The target is a nuclear transport factor 2 family protein from Hymenobacter.

Target sequence: MKRTLCLLFFALSCTLAVGQQKAAAKAADSEKTKAALIQLDQDWGAATVRNDLAFVQKLVADDCLFTEADGTVGTKAEMMADMQSGKSKTISNQPTEYNVRLFGPDMAVIRHNITTTGTENGKDASGEFRRMHVLVRRDGRWQVIDSQSVRVGPVSMASKP

Starting binder: MSDDDDRLGYDDYSEEEYYLLRGVLRAIRIVDGGKLSKEEKIKILQDFKEDFDIKVDVEDVLR

Predicted structure:
Amino acid sequence: MKRTLCLLFFALSCTLAVGQQKAAAKAADSEKTKAALIQLDQDWGAATVRNDLAFVQKLVADDCLFTEADGTVGTKAEMMADMQSGKSKTISNQPTEYNVRLFGPDMAVIRHNITTTGTENGKDASGEFRRMHVLVRRDGRWQVIDSQSVRVGPVSMASKP
Amino acid sequence: MSDDDDRLGYDDYSEEEYYLLRGVLRAIRIVDGGKLSKEEKIKILQDFKEDFDIKVDVEDVLR
């Protein structure tokens, strides 16, 4: 009776240890994925400054939608045309405050703040933004399928009510 | 700008919440490809709802 109880308790203890090891390995894989996604976003920002259309072509999904800070919604083709023509130009990017969430192995959301300098249609478009990117892992790589920017902070320092 | 997206409703969400939820729903559709059960889609959306503290009726958006 005591021996049988010890064997049952030992078998249960071994089962729990295997479960904890599996959970720890999954958590480590998640942290590596989050770090890789942060690096990918930083590389995207640098590529945008270099006007590296080839990098953007690979990272941004063909079905990606962009929502700009003014509420306009654009496609990948429109975004890339604007980069190629110089209608959209990014001079500098400084992203901060990354938050990455994983939803299973093939979905992620990246949120971060960013300070940018640049122009749109020749007009100053510099500012601080909160950006949100939704990514899927498809065809063996992470791709951005939805990207939004919201301008952060007060629109006007002087209120006019 | 008032859009006719009845499933999400502009007035129910902040601008950030609306665009984020739209992106996640699109991602579920892309990853699904017939591979995800309704229960798996519910779990993804419940995890999303909890992580971002967004008021969403998970079954309504999957309708």

All structures and effects here come from comparing computed models, and none is measured.

## Variant 1: L20D

L20, in the binder's first helix, rests against V109 on a target strand. Predicted binding for L20D is weaker than for the starting design, which remains the running best. The model cannot place this variant reliably, probably because a charged aspartate is costly to bury against a hydrophobic side chain.

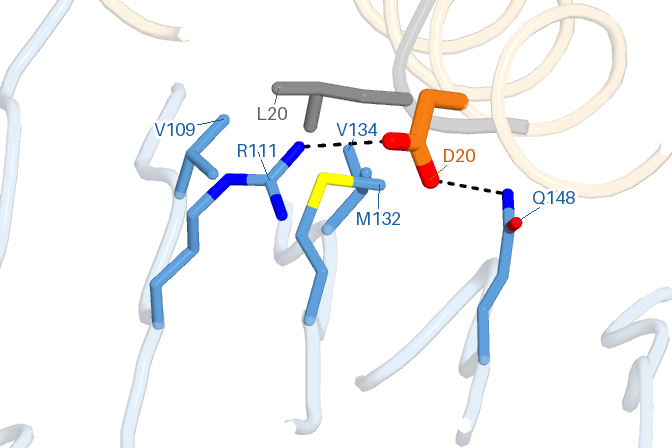
L20D near target V109 and M132, with the old side chain gray, the new one orange and target residues blue. The close-ups each come from a single predicted structure, whose polar contacts are dashed; the discussion ignores those that don't recur across predictions.

## Variant 2: D51E

D51, in the binder's second helix, lies against target R101. The computed effect of D51E is detrimental, so it is dropped. No dependable pose emerges, and since the edit keeps the charge and only lengthens the side chain, the cause is unclear.

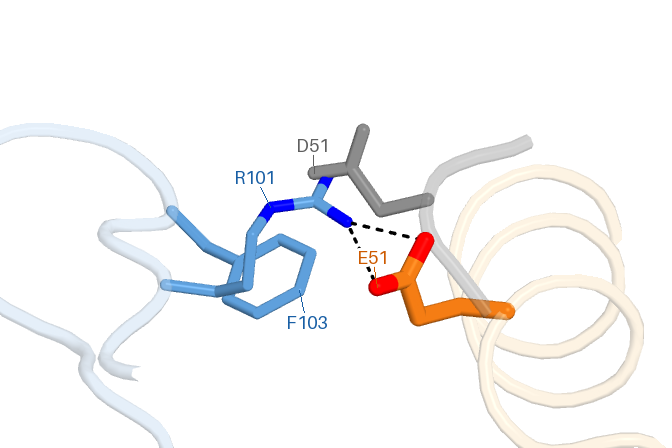
D51E beside target R101 and F103.

## Variant 3: R26L/I30V

Binder R26 forms a salt bridge with target D146, hydrogen-bonds to the backbone of D63 and I145, and touches L65. Binder I30 sits on target V136, R138 and I145. R26L/I30V is predicted to hinder binding severely and is discarded. The placement becomes uncertain. Leucine cannot make arginine's polar bonds and valine offers less surface than isoleucine, so either edit could be responsible.

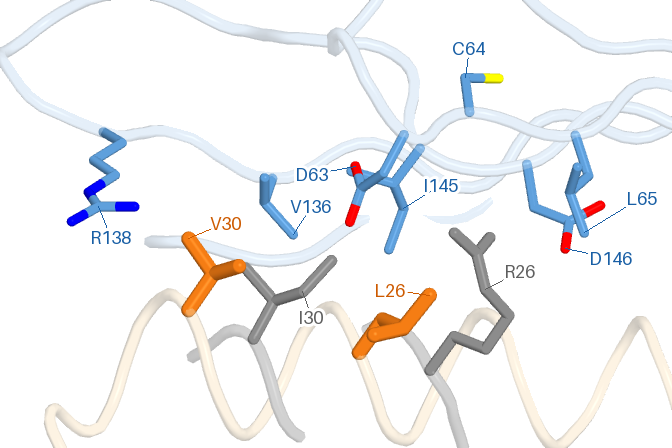
R26L/I30V near target D63, V136, I145 and D146.

## Variant 4: E16V

E16, in the first helix, touches target M132 and V150. Modelled binding for E16V is stronger, making it the running best. The binder shifts, and V16 settles against target T67, Q148 and V150. Binder Y13 reaches target V150 and binder F48 reaches V109, while binder R22 gives up its bonds to T67 and D146. A compact nonpolar side chain likely suits this patch better than a carboxylate.

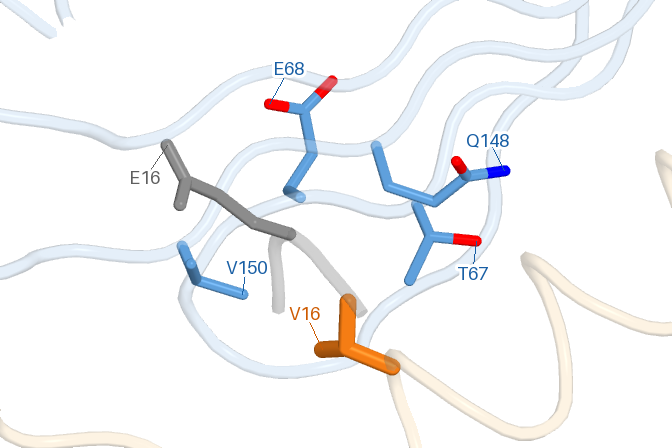
E16V near target T67, Q148 and V150, with the old binder laid onto the new pose.

## Variant 5: A27G/I28L

Binder A27 contacts target M107 and I145, and its neighbor I28 contacts M107. The predicted effect of A27G/I28L is highly favorable, and both edits carry forward. G27 only grazes the target, while L28 spans target F103 and M107 and binder V24 also gains F103. Removing a methyl may let the helix sit closer, or leucine's shape may fit better; the pair does not separate these possibilities.

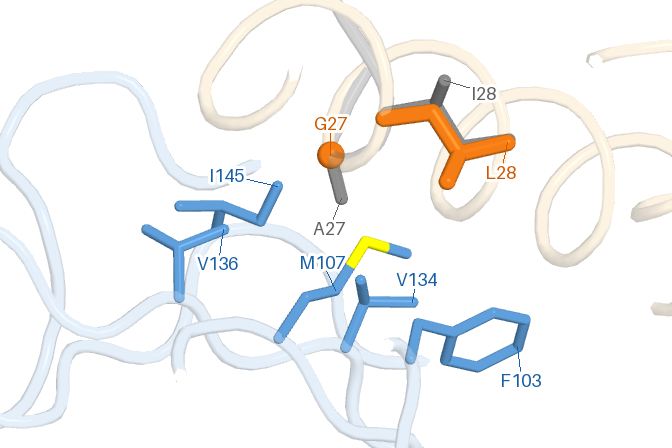
A27G/I28L near target F103, M107 and I145.

## Variant 6: L20K/G23A

Binder L20 now lies on target M132 and Q148, and G23 sits just clear of V134, I145 and D146. In the model, L20K/G23A hinders binding badly, so the running best stands. K20 keeps M132 and A23 meets D146, but the pose moves and binder Y13, V16 and Y19 lose contacts. Burying a charge at 20, as with L20D, or crowding position 23 could explain it.

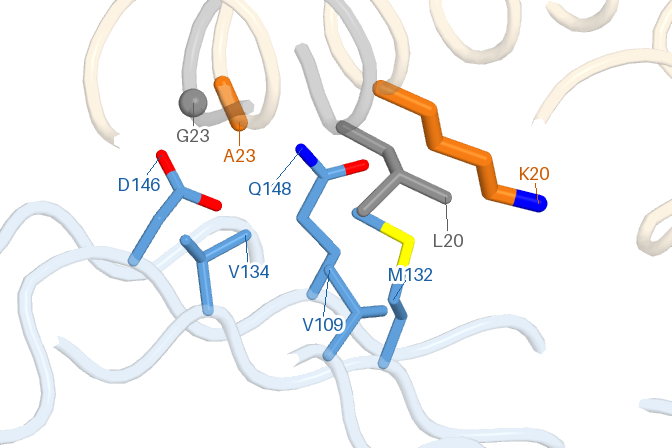
L20K/G23A near target M132, V134, D146 and Q148.

## Variant 7: E15Y/F48S

Binder E15 skims target G71, while F48, in the second helix, presses on target F103 and V109. Predicted binding for E15Y/F48S is far below the running best, and neither edit is kept. Y15 does lie on G71, but S48 hardly reaches F103, and binder V24 loses that residue. Removing the ring from a hydrophobic cluster is the likelier cause, though it is not isolated.

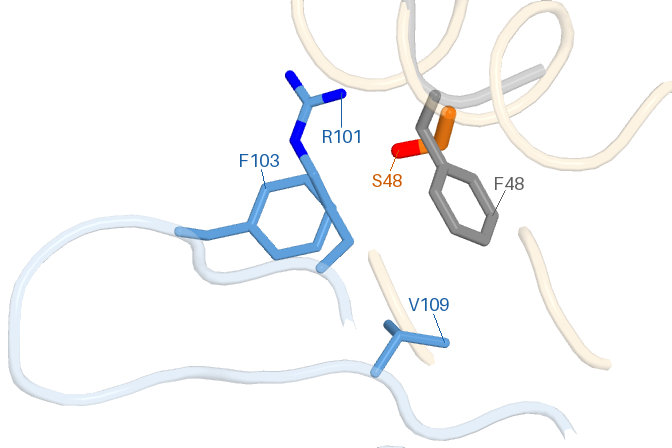
F48S near target F103 and V109.

## Variant 8: Y19N/D51E

Binder Y19 leans on target T67 and V73, and D51 now has a salt bridge with target R101. The computed effect of Y19N/D51E is favorable, giving a new running best. N19 hydrogen-bonds to T67, E51 adds packing to the salt bridge, and binder Y13 gains a hydrogen bond to the backbone of target R151. A small polar residue plausibly suits the threonine. However, D51E alone was tried only on the starting design, so its share of the gain is unknown.

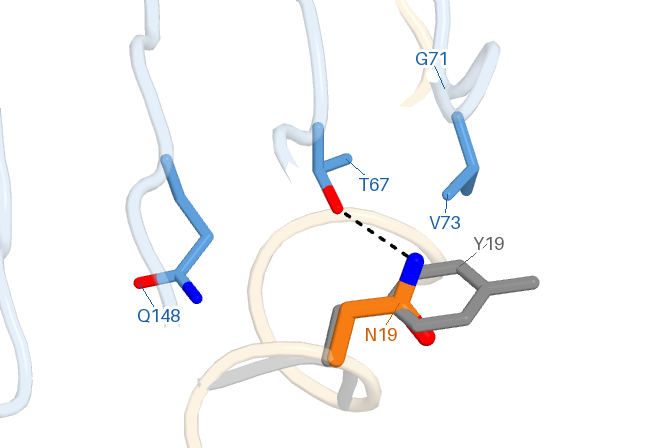
Y19N near target T67, V73 and Q148.

## Variant 9: L28M/I30M

Binder L28 covers target F103 and M107, and I30 covers V136 and I145. L28M/I30M is expected to hinder binding and is set aside. M30 keeps the same partners, but M28 loses F103. That loss may be the cost, or flexible methionines may pack less snugly than the branched residues they replace.

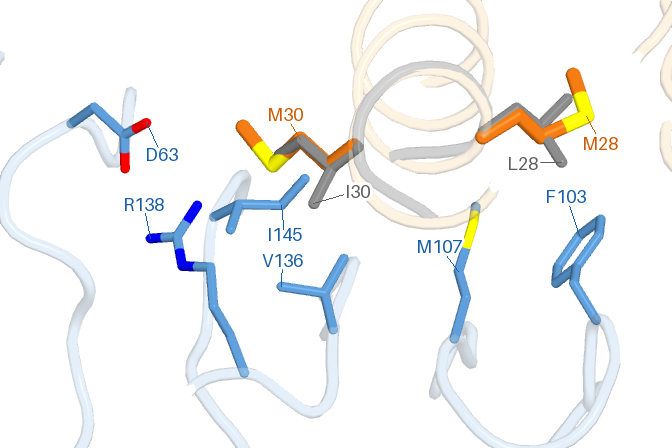
L28M/I30M near target F103, M107, V136 and I145.

## Variant 10: L8F/F48Y

L8, in a binder loop, touches target V155, and F48 sits on target F103 and V109. Modelled binding for L8F/F48Y is much weaker, leaving the running best unchanged. F8 finds no stable partner, Y48 loses V109, and binder Y13, E15 and V16 lose contacts. Tyrosine's hydroxyl may fit poorly in the nonpolar cluster, though the loop edit could contribute.

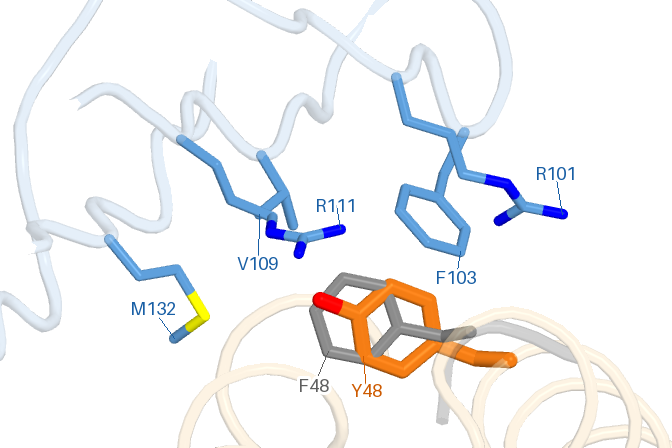
F48Y near target F103, V109 and R111.

## Variant 11: Y13V/E51A

Binder Y13 touches target V150 and hydrogen-bonds to the R151 backbone, while E51 pairs with target R101. The predicted effect of Y13V/E51A is roughly neutral, and it is not adopted. Both smaller residues make only glancing contact. The lost bonds may be worth little, perhaps because water competes for them, although the edits could also offset each other.

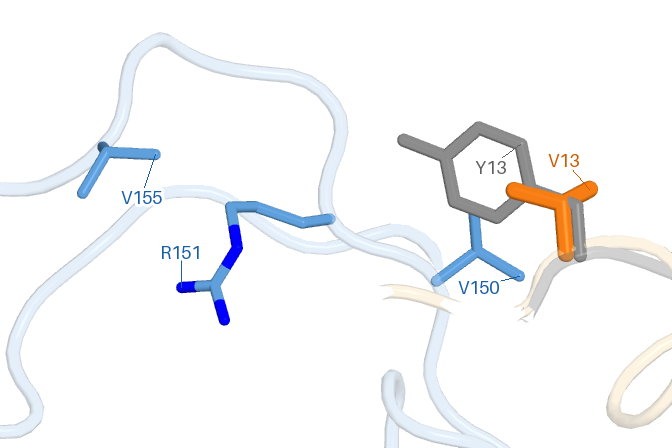
Y13V near target V150 and R151.

## Variant 12: L8F/N19S

Binder L8 rests on target V155, and N19 hydrogen-bonds to target T67. L8F/N19S is about binding-neutral in the model, so the running best stays. F8 again has no lasting contact, while S19 hydrogen-bonds to target T67 and Q148. Serine seems able to fill asparagine's role. The tolerance of L8F here also points toward F48Y as the problem in variant 10.

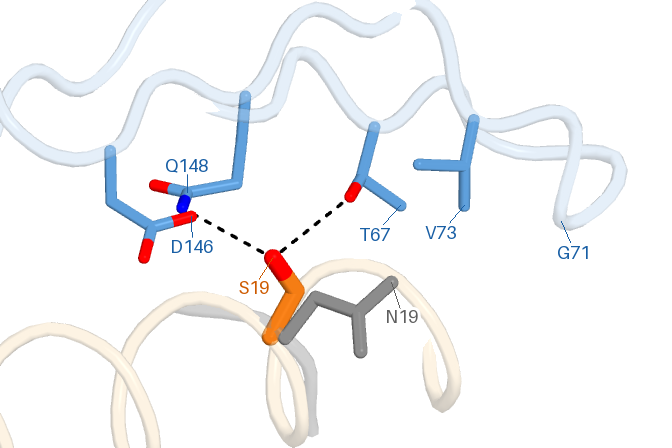
N19S near target T67 and Q148.

## Variant 13: L8N/L28N

These binder leucines contact target V155 (L8) and target F103 and M107 (L28). Predicted binding for L8N/L28N falls far below the running best, and the pair is dropped. N8 makes no consistent contact, and N28 keeps only M107. Since V155 appeared dispensable in variant 12, the polar amide in the hydrophobic patch at 28 is the stronger suspect.

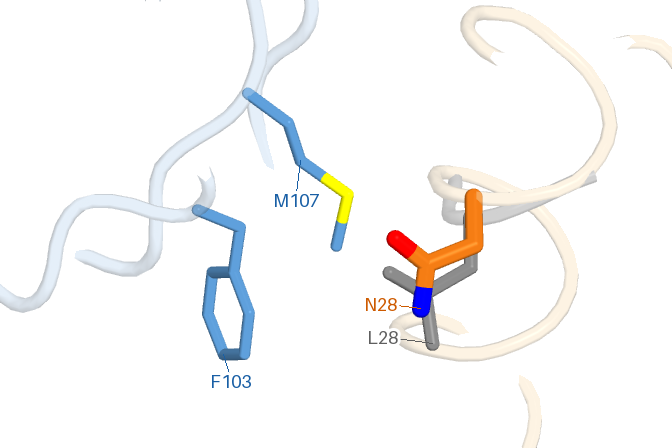
L28N near target F103 and M107.

## Variant 14: L8M/L28M

Again, binder L8 starts on target V155 and L28 on target F103 and M107. The computed effect of L8M/L28M is detrimental, so both leucines stay. M8 does not hold on to the target, and M28 misses F103, as in variant 9. The repeat suggests that leucine fits better at 28, though L28M is never tested alone.

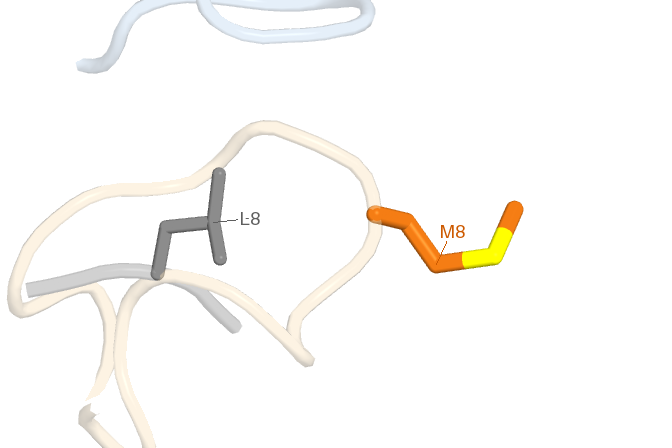
L8M, with the old binder laid onto the new pose and no target residue close enough to draw.

## Variant 15: F48D

Binder F48 lies against target F103 and V109, with target arginines nearby. F48D is predicted to hinder binding greatly and is not kept. D48 forms salt bridges with target R101 and R111, but the hydrophobic packing disappears, and binder Y13, E15 and V16 lose contacts. This single edit suggests that charge pairing cannot replace the phenyl ring.

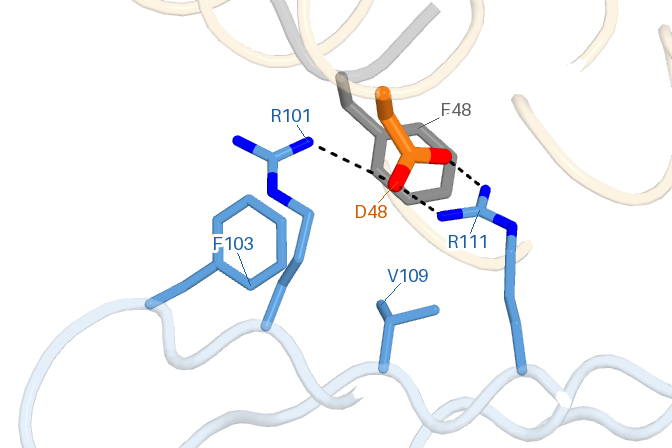
F48D near target R101, F103, V109 and R111.

## Variant 16: V31L/F48T

Binder V31 touches target D106, M107 and V136, and F48 touches F103 and V109. Modelled binding for V31L/F48T is far weaker than for the running best, which stands. L31 keeps valine's partners, but T48 loses V109 and the binder shifts. This fits the other replacements of F48, all of which lose V109, although extra bulk at 31 may also matter.

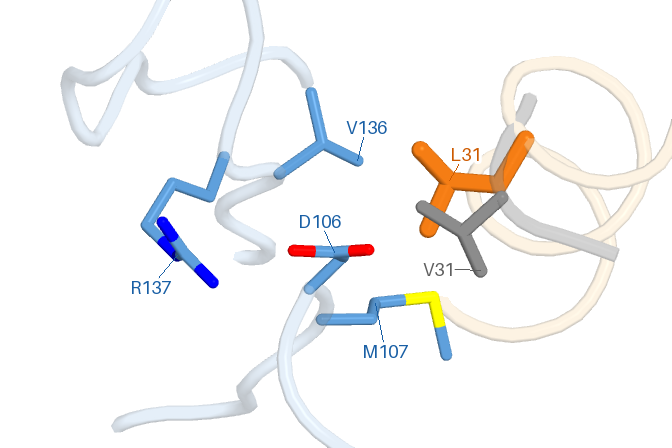
V31L near target D106, M107 and V136.

## Variant 17: L28Y/D47Y

Binder L28 sits on target F103 and M107, while D47 only brushes target R101. The predicted effect of L28Y/D47Y is strongly detrimental, and it is discarded. Y28 keeps leucine's partners, and Y47 hydrogen-bonds to R101 and touches F103. However, binder V24 and I44 lose F103, so the added rings may be displacing better packing.

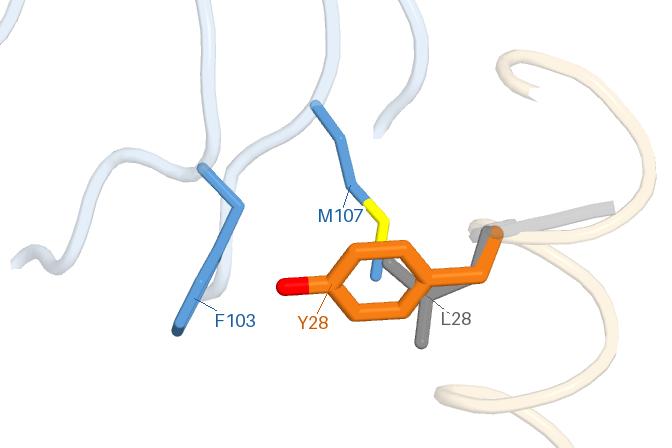
L28Y near target F103 and M107.

## Variant 18: G23W/I30M

Binder G23 faces target V134, I145 and D146 with little contact, and I30 lies on V136 and I145. G23W/I30M is expected to hinder binding severely and is dropped. The model finds no trustworthy pose. Because I30M still allowed one in variant 9, tryptophan probably does not fit where the helix passes so close to the target.

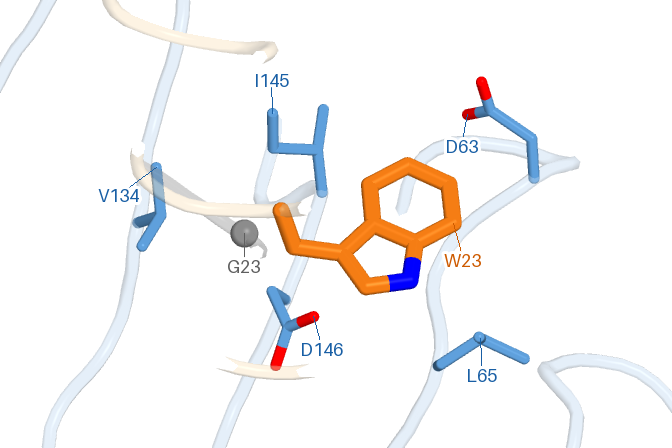
G23W near target V134, I145 and D146.

## What the predictions favor

The best design is variant 8, which carries E16V/Y19N/A27G/I28L/D51E and is predicted to bind far better than the start, with a confidently modelled interface.

Final binder: MSDDDDRLGYDDYSEVEYNLLRGVLRGLRIVDGGKLSKEEKIKILQDFKEEFDIKVDVEDVLR

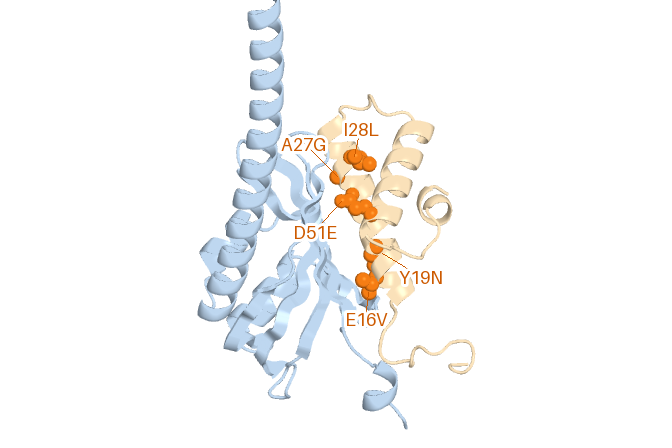
The final complex, with the target pale blue, the binder pale orange and the changed side chains as orange spheres.

The predictions favor hydrophobic coverage of target F103, M107 and V109, with phenylalanine at binder position 48 and leucine at 28, supported by V24 and I44. Along the first helix, they favor valine at 16 against target V150, leucine at 20 against M132, and I30 and V31 over V136. Glycine appears to suit 23 and 27, where the helix runs close to the target.

The polar contacts to keep are a small hydrogen-bonding residue at 19 for target T67 and, probably, R26 for target D146. Binder positions 8, 13 and 51 look more forgiving, though that evidence comes mostly from paired edits. The models argue against charge at 20, bulk at 23, extra aromatic rings crowding target F103, and trading the F48 ring for polar contacts, even salt bridges.